# Nanobody design review: DUF1844 domain-containing protein

The target was a bacterial DUF1844 domain-containing protein.

Target sequence: MLASAEEVGVSARPEISFNALVVSLATSAAVHLGDVVDSSSGKRQSPNIEAAGHMLDLLVVLADKTKGNLTPGEEVFLTRVLKELRMRYAEACNSGGSATP

Starting nanobody: QVQLVESGGALVQPGGSLRLSCAASGFDFDIALFRWYRQAPGKEREWVAGMLAVLSLTSYEDSVKGRFTISRDDARNTVYLQMNSLKPEDTAVYYCNVYSGGEYWGQGTQVTVSS

The two are predicted to dock like this:
Amino acid sequence: MLASAEEVGVSARPEISFNALVVSLATSAAVHLGDVVDSSSGKRQSPNIEAAGHMLDLLVVLADKTKGNLTPGEEVFLTRVLKELRMRYAEACNSGGSATP
Amino acid sequence: QVQLVESGGALVQPGGSLRLSCAASGFDFDIALFRWYRQAPGKEREWVAGMLAVLSLTSYEDSVKGRFTISRDDARNTVYLQMNSLKPEDTAVYYCNVYSGGEYWGQGTQVTVSS
């Protein structure tokens, strides 16, 4: 029983934070890099560098569009996530889509 | 200078537990890609577990899922591999690996599971 009735829906939807949004996008990048099992298939996928790069680009757009509008904690977290994923992305590119995470 | 020092390898009985440690220095511990590998006699080195430090995202080789847990202690700059329900096929030299601007390996620690 979810969604339509106002009173019934109150308990079903937790608040989504900015950091949760960042984690969602970053996890998608990590799945494409083979660092996390794709929860929908239950299997670790072969690295897809192009798809991972696109997810990283989305994070860069997010960083640009939110510039000046983040709390200090949000800004630090996003900066660190980007540094980590760029580092992993570079590793994957240098290994030609390495099979190891 | 990056340094990785593994410890905790031992001889244990099947079903037993061990915790391996990898004391790390010489890089930004908060932004790194941590991994454990193992190499059994006559076999190629294989990936066991990995962690993206900032995201705290972990992943495991299928045969160790549910038995092994990778973790870290930021205060001690140490990465751990908790190994439970150990089996004879887990016998190997275990290596700590880090990627932080380059790839670095520890010297390995021997784990032997036998009755």
């Amino acid at each position: 029983m979810l969604a339509s009735a106002e009173e019934v829906g109150v308990s079903a939807r937790p608040e989504i934070s900015f950091n949760a949004l960042v984690v969602s996008l970053a996890t998608s990048a990590a799945v494409h890099l083979g660092d996390v099992v794709d929860s929908s298939s239950g299997k670790r996928q072969s690295p897809n560098i192009e798809a991972a790069g696109h997810m990283l680009d989305l994070l860069v757009v997010l960083a640009d569009k939110t510039k000046g509008n983040l709390t200090p904690g949000e800004e630090v977290f996003l900066t660190r996530v980007l540094k980590e994923l760029r580092m992993r992305y570079a590793e994957a590119c240098n290994s030609g889509g390495s099979a190891t995470p | 200078q990056v340094q990785l020092v593994e410890s905790g390898g031992a001889l244990v009985q099947p079903g037993g537990s061990l915790r391996l440690s990898c004391a790390a220095s010489g890089f930004d511990f908060d932004i790194a890609l941590f991994r454990w590998y193992r190499q059994a006699p006559g076999k190629e080195r294989e990936w066991v577990a990995g962690m993206l430090a900032v995201l705290s995202l972990t992943s495991y080789e299928d045969s160790v899922k549910g038995r092994f847990t990778i973790s870290r202690d930021d205060a001690r700059n140490t990465v751990y591999l908790q190994m439970n329900s150990l089996k004879p096929e887990d016998t190997a030299v275990y290596y700590c690996n880090v990627y932080s601007g380059g790839e670095y390996w520890g010297q390995g620690t021997q784990v032997t599971v036998s009755s």

All structures and binding outcomes here were predicted by computation, and none was measured.

## S59G, S100G and G101R

With S59G, S100G and G101R, the binder was expected to bind far less tightly than the starting design, which remained the baseline. In CDR2, Ser59 had hydrogen-bonded to the backbone of target Asp35, while CDR3 residues Ser100 and Gly101 only grazed target Met87. The mutant could not be placed reliably, and no single mutation could be blamed.

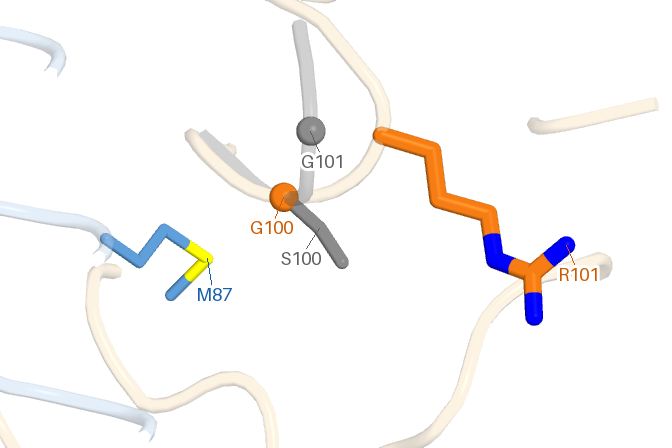
G101R and S100G overlaid on the earlier pose near target Met87, with old side chains gray, new ones orange and target residues blue. Each close-up shows one of several predicted models, with close polar atoms joined by dashes; the text counts only contacts that most of the models share.

## V54L, Y99F and S100L

Should the binder carry V54L, Y99F and S100L, its affinity was predicted to fall steeply. Binder Val54 had rested against target Phe77, Arg80, Val81 and Glu84, and binder Tyr99 against target Met87 and Glu91. Leucine may have crowded the helical surface, but no dependable pose emerged to show this. The mutations were dropped.

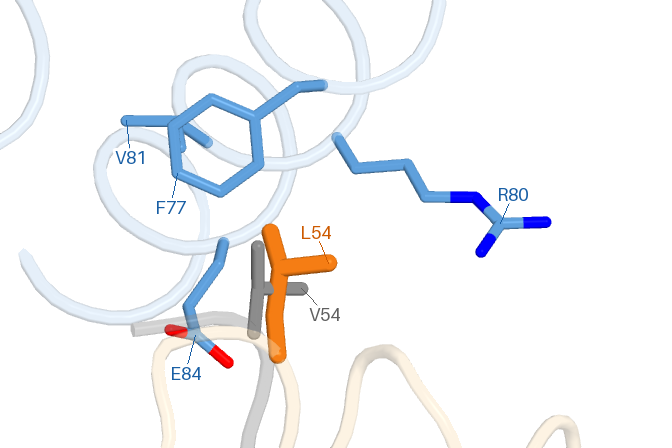
V54L overlaid on the earlier pose, with target Phe77, Arg80, Val81 and Glu84.

## L52M

L52M probably left the binder holding the target more tightly, according to the prediction, and it entered the baseline. In CDR2, Leu52 had touched target Asp35. Methionine kept that contact and also reached target Glu84 and Arg88, plausibly because its unbranched chain is longer and more flexible. Binder Leu57 meanwhile lost contact with target Thr27.

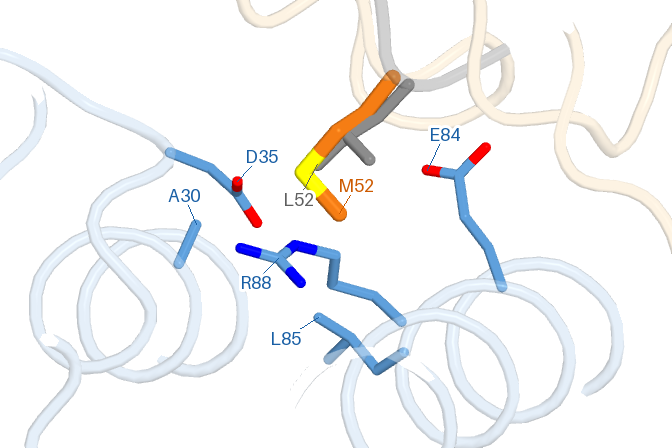
L52M with target Asp35, Glu84 and Arg88.

## I31D

I31D: predicted binding deteriorated, and the baseline stood. In CDR1, Ile31 had lain against target Arg80, Lys83 and Glu84. Aspartate formed a salt bridge with Lys83 but lost the others. Charged side chains also offer nonpolar carbon stems, and covering these apparently mattered more than pairing a charge.

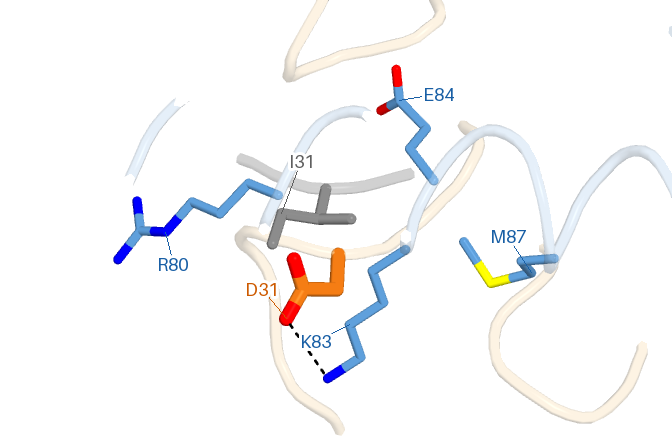
I31D with target Arg80, Lys83 and Glu84.

## L55D and L57A

Against this target, the L55D and L57A mutant was modelled as a far worse binder than the baseline and was set aside. In CDR2, Leu55 had contacted target Ala26 and Val81, and Leu57 target Val36. No credible complex was obtained. Putting a charge among nonpolar residues was a likely cost, though it could not be separated from trimming Leu57.

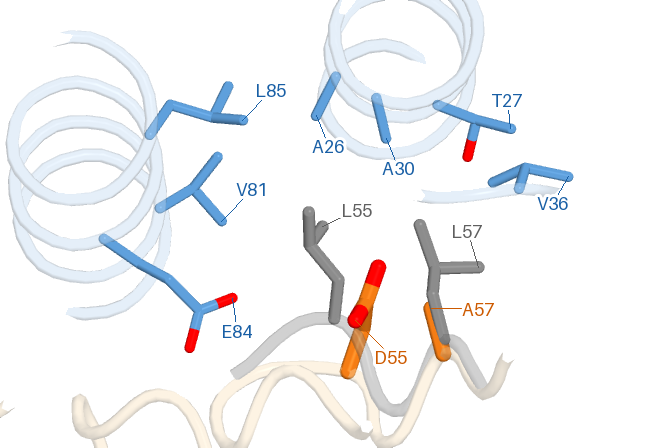
L55D and L57A overlaid on the earlier pose, with target Ala26, Val36 and Val81.

## L33T, V54A and Y99R

With L33T, V54A and Y99R, the binder was expected to bind more tightly, and all three were carried forward. Binder Leu33 had pressed against target Glu84, Met87 and Arg88, whereas threonine only brushed Asp35 and Arg88. Binder Ala54 lost target Val81 but kept its backbone hydrogen bond to Glu84. Binder Arg99 exchanged tyrosine's packing for a hydrogen bond to the backbone of target Thr100, despite lying near the like charge of target Arg88.

Elsewhere, binder Asp30 gained a salt bridge with target Arg80, and binder Arg35 switched its salt bridge from target Glu91 to Asp35. Binder Glu103 no longer sat close to target Glu91. Better charge pairing may have contributed, but the credit belonged to the set.

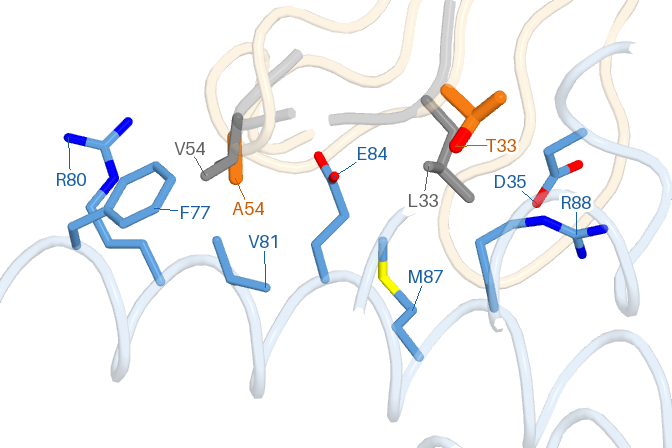
V54A and L33T with target Asp35, Arg80, Val81, Glu84 and Arg88.

## I31P, L57D and R99V

Should the binder carry I31P, L57D and R99V, its affinity was predicted to drop sharply, so none was kept. Binder Pro31 lost target Met87, and Val99 traded the hydrogen bond to target Thr100 for packing against Met87, Arg88 and Glu91. Binder position 57 shifted from target Thr27 to Val36, putting a carboxylate beside a nonpolar side chain. That mismatch or proline's backbone constraint could have hurt.

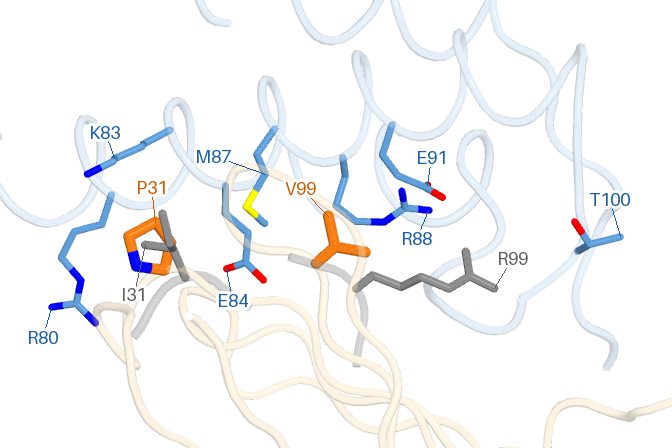
I31P and R99V with target Lys83, Glu84, Met87, Arg88 and Glu91.

## S59D

S59D probably left the binder with much weaker binding, as modelled, and was rejected. Binder Ser59 had touched target Val36 and hydrogen-bonded to the backbone of Val37. The mutant had no trustworthy pose, but a larger, charged group unable to donate a hydrogen bond seemed a poor match for this loop.

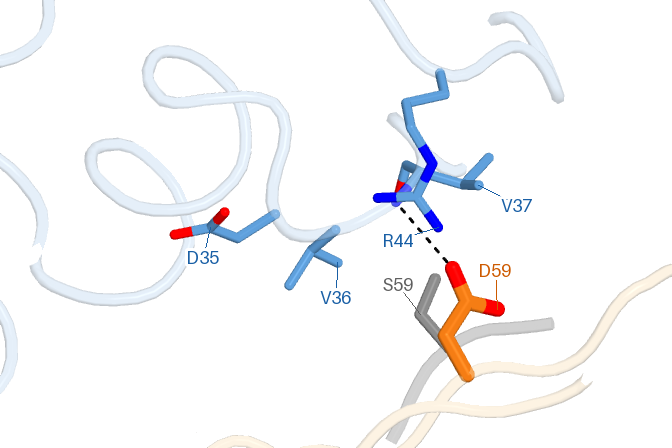
S59D with target Asp35, Val36, Val37 and Arg44.

## R99W

R99W: computed binding deteriorated greatly versus the baseline, which kept arginine. Tryptophan leaned on target Glu91 but gave up the hydrogen bond to target Thr100. Binder Tyr37 also lost target Thr100 and Pro101, and binder Ile31 lost target Met87. The bulky ring may have disturbed the fit against the target's tail.

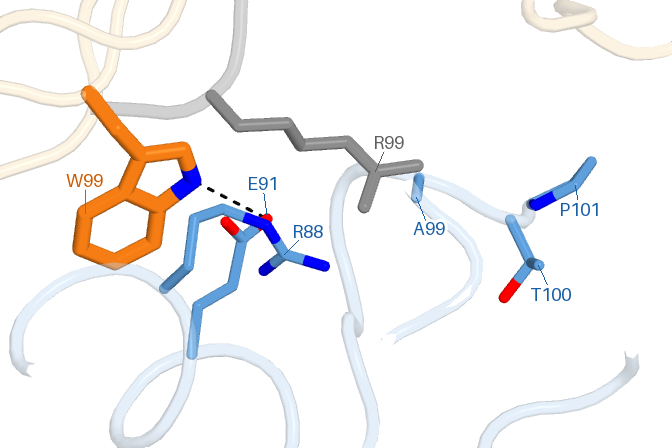
R99W with target Arg88, Glu91, Thr100 and Pro101.

## M52R, L57T and S59F

For this target, the M52R, L57T and S59F mutant was predicted to be a much poorer binder than the baseline and was discarded. Binder Met52 had contacted target Ala30, Asp35 and Glu84, Leu57 target Thr27, and Ser59 target Val36 and Val37. Added bulk might have disrupted this face, but the mutant's placement was too uncertain to tell.

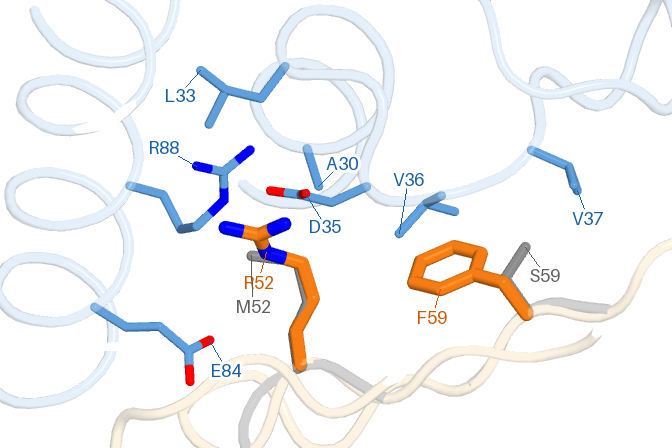
M52R and S59F overlaid on the earlier pose, with target Ala30, Asp35, Val36, Val37 and Glu84.

## T58P and R99S

With T58P and R99S, the binder was expected to bind more tightly, and both joined the baseline. Binder Ser99 hydrogen-bonded to target Glu91 instead of Thr100 and removed a positive charge from beside target Arg88. Binder Thr33 gained a hydrogen bond to target Glu84 and packing against Arg88. Relief of repulsion was a plausible cause. Binder position 58 made no lasting contact before or after, although proline could have helped by stiffening CDR2.

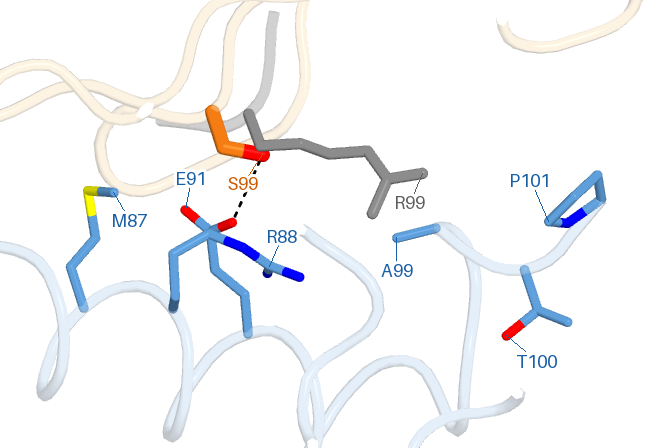
R99S with target Arg88, Glu91 and Thr100.

## I31V

Should the binder carry I31V, its affinity was predicted to hold about steady, and the baseline retained Ile31. Valine covered target Lys83 and Glu84 as isoleucine had, suggesting that a slightly smaller branched nonpolar residue sufficed.

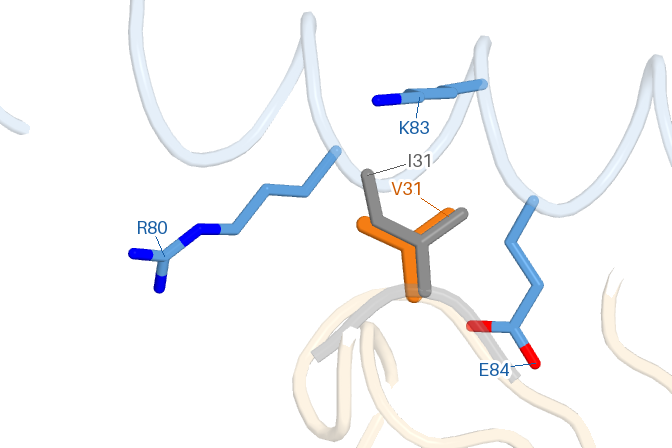
I31V with target Arg80, Lys83 and Glu84.

## A53M

A53M probably tightened binding, judging by the prediction, and was adopted. Binder residue 53 hydrogen-bonded to target Glu84 through its backbone either way, so its own contacts did not explain the gain. The effect may have been indirect: binder Leu55 picked up target Val81, and Leu57 target Thr27 and Val36, although binder Met52 lost target Leu85.

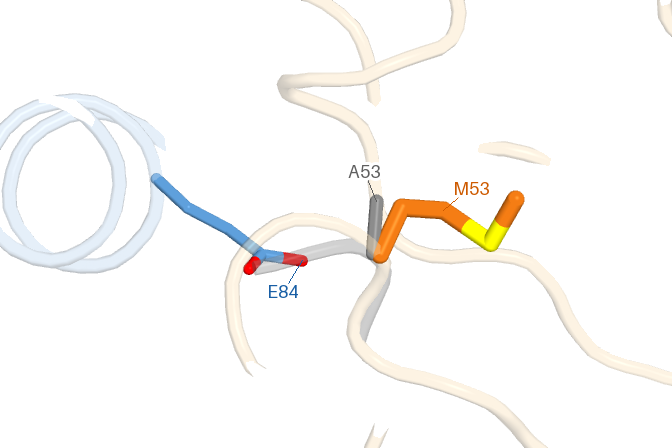
A53M with target Glu84.

## A32K and G102M

A32K with G102M: modelled binding deteriorated versus the baseline, and neither was retained. Binder position 32 only skimmed the target with either side chain. Binder Gly102 had made a backbone hydrogen bond to target Glu91, which methionine scarcely reached. Losing that bond may have mattered, though the mutations were not tested separately.

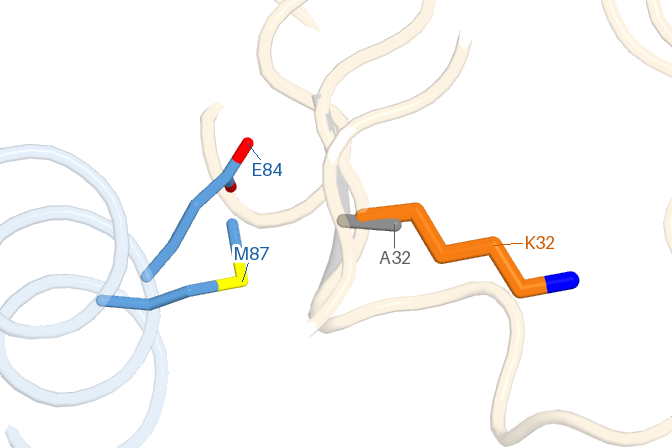
A32K with target Glu84 and Met87.

## T33R and M52H

Toward the target, the T33R and M52H mutant was computed to be a far worse binder, leaving the baseline unchanged. Binder Thr33 had hydrogen-bonded to target Glu84 and touched Arg88, while Met52 spanned target Ala30, Asp35 and Glu84. No reliable arrangement was found, so crowding or repulsion from target Arg88 remained conjecture.

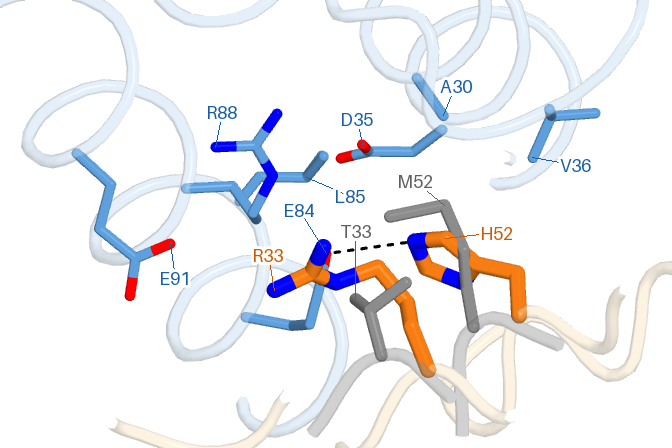
T33R and M52H overlaid on the earlier pose, with target Ala30, Asp35, Glu84 and Arg88.

## S59A

With S59A, the binder was expected to bind less tightly, so serine stayed. Alanine lost the hydrogen bond to the backbone of target Val37 and made only glancing contact with Asp35, Val36 and Val37. Since only the hydroxyl was removed, that group appeared to secure the target's loop.

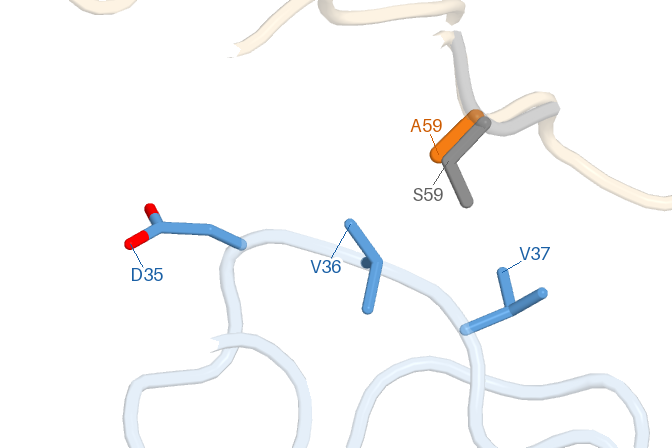
S59A with target Asp35, Val36 and Val37.

## The resulting design

The best design carried L33T, L52M, A53M, V54A, T58P and Y99S. It was predicted to bind far better than the starting nanobody, with a confidently modelled interface.

Final sequence: QVQLVESGGALVQPGGSLRLSCAASGFDFDIATFRWYRQAPGKEREWVAGMMMALSLPSYEDSVKGRFTISRDDARNTVYLQMNSLKPEDTAVYYCNVSSGGEYWGQGTQVTVSS

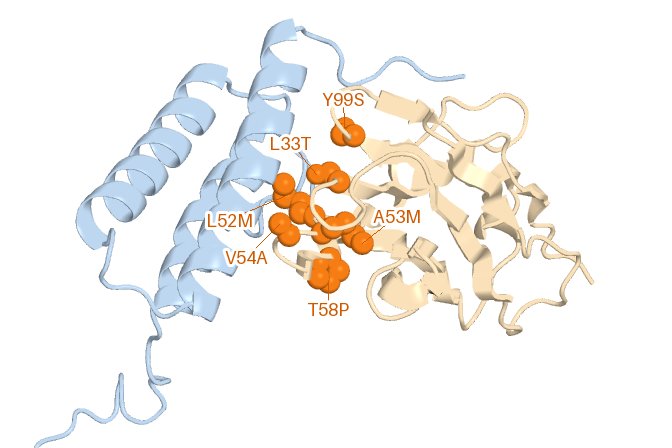
The whole final complex, with the target pale blue, the binder pale orange and side chains that differ from the start as orange spheres.

## What this target wants from a binder

The predictions favored a largely nonpolar CDR2. Flexible Met52 spanned target Ala30, Asp35 and Glu84, while Met53 and Ala54 offered backbone hydrogen bonds to Glu84. Binder Leu55 covered target Val23, Ala26 and Val81, and Leu57 covered target Thr27 and Val36. In CDR1, isoleucine or valine at position 31 suited target Lys83 and Glu84.

Around this core, they favored small hydrogen-bonding binder residues: Thr33 for target Glu84, Ser59 for the backbone of target Val37, and Ser99 with the Gly101 and Gly102 backbones for target Glu91. Binder Arg35 paired with target Asp35, and framework Trp47 lay against target Val37 and Arg44.

The clearest binder changes to avoid were aspartate at 31 or 59, alanine at 59 and tryptophan at 99, each predicted to weaken binding on its own. Acidic residues at 55 or 57, arginine at 33 or 52, and methionine at 102 were disfavored only in combinations, so those warnings were less certain.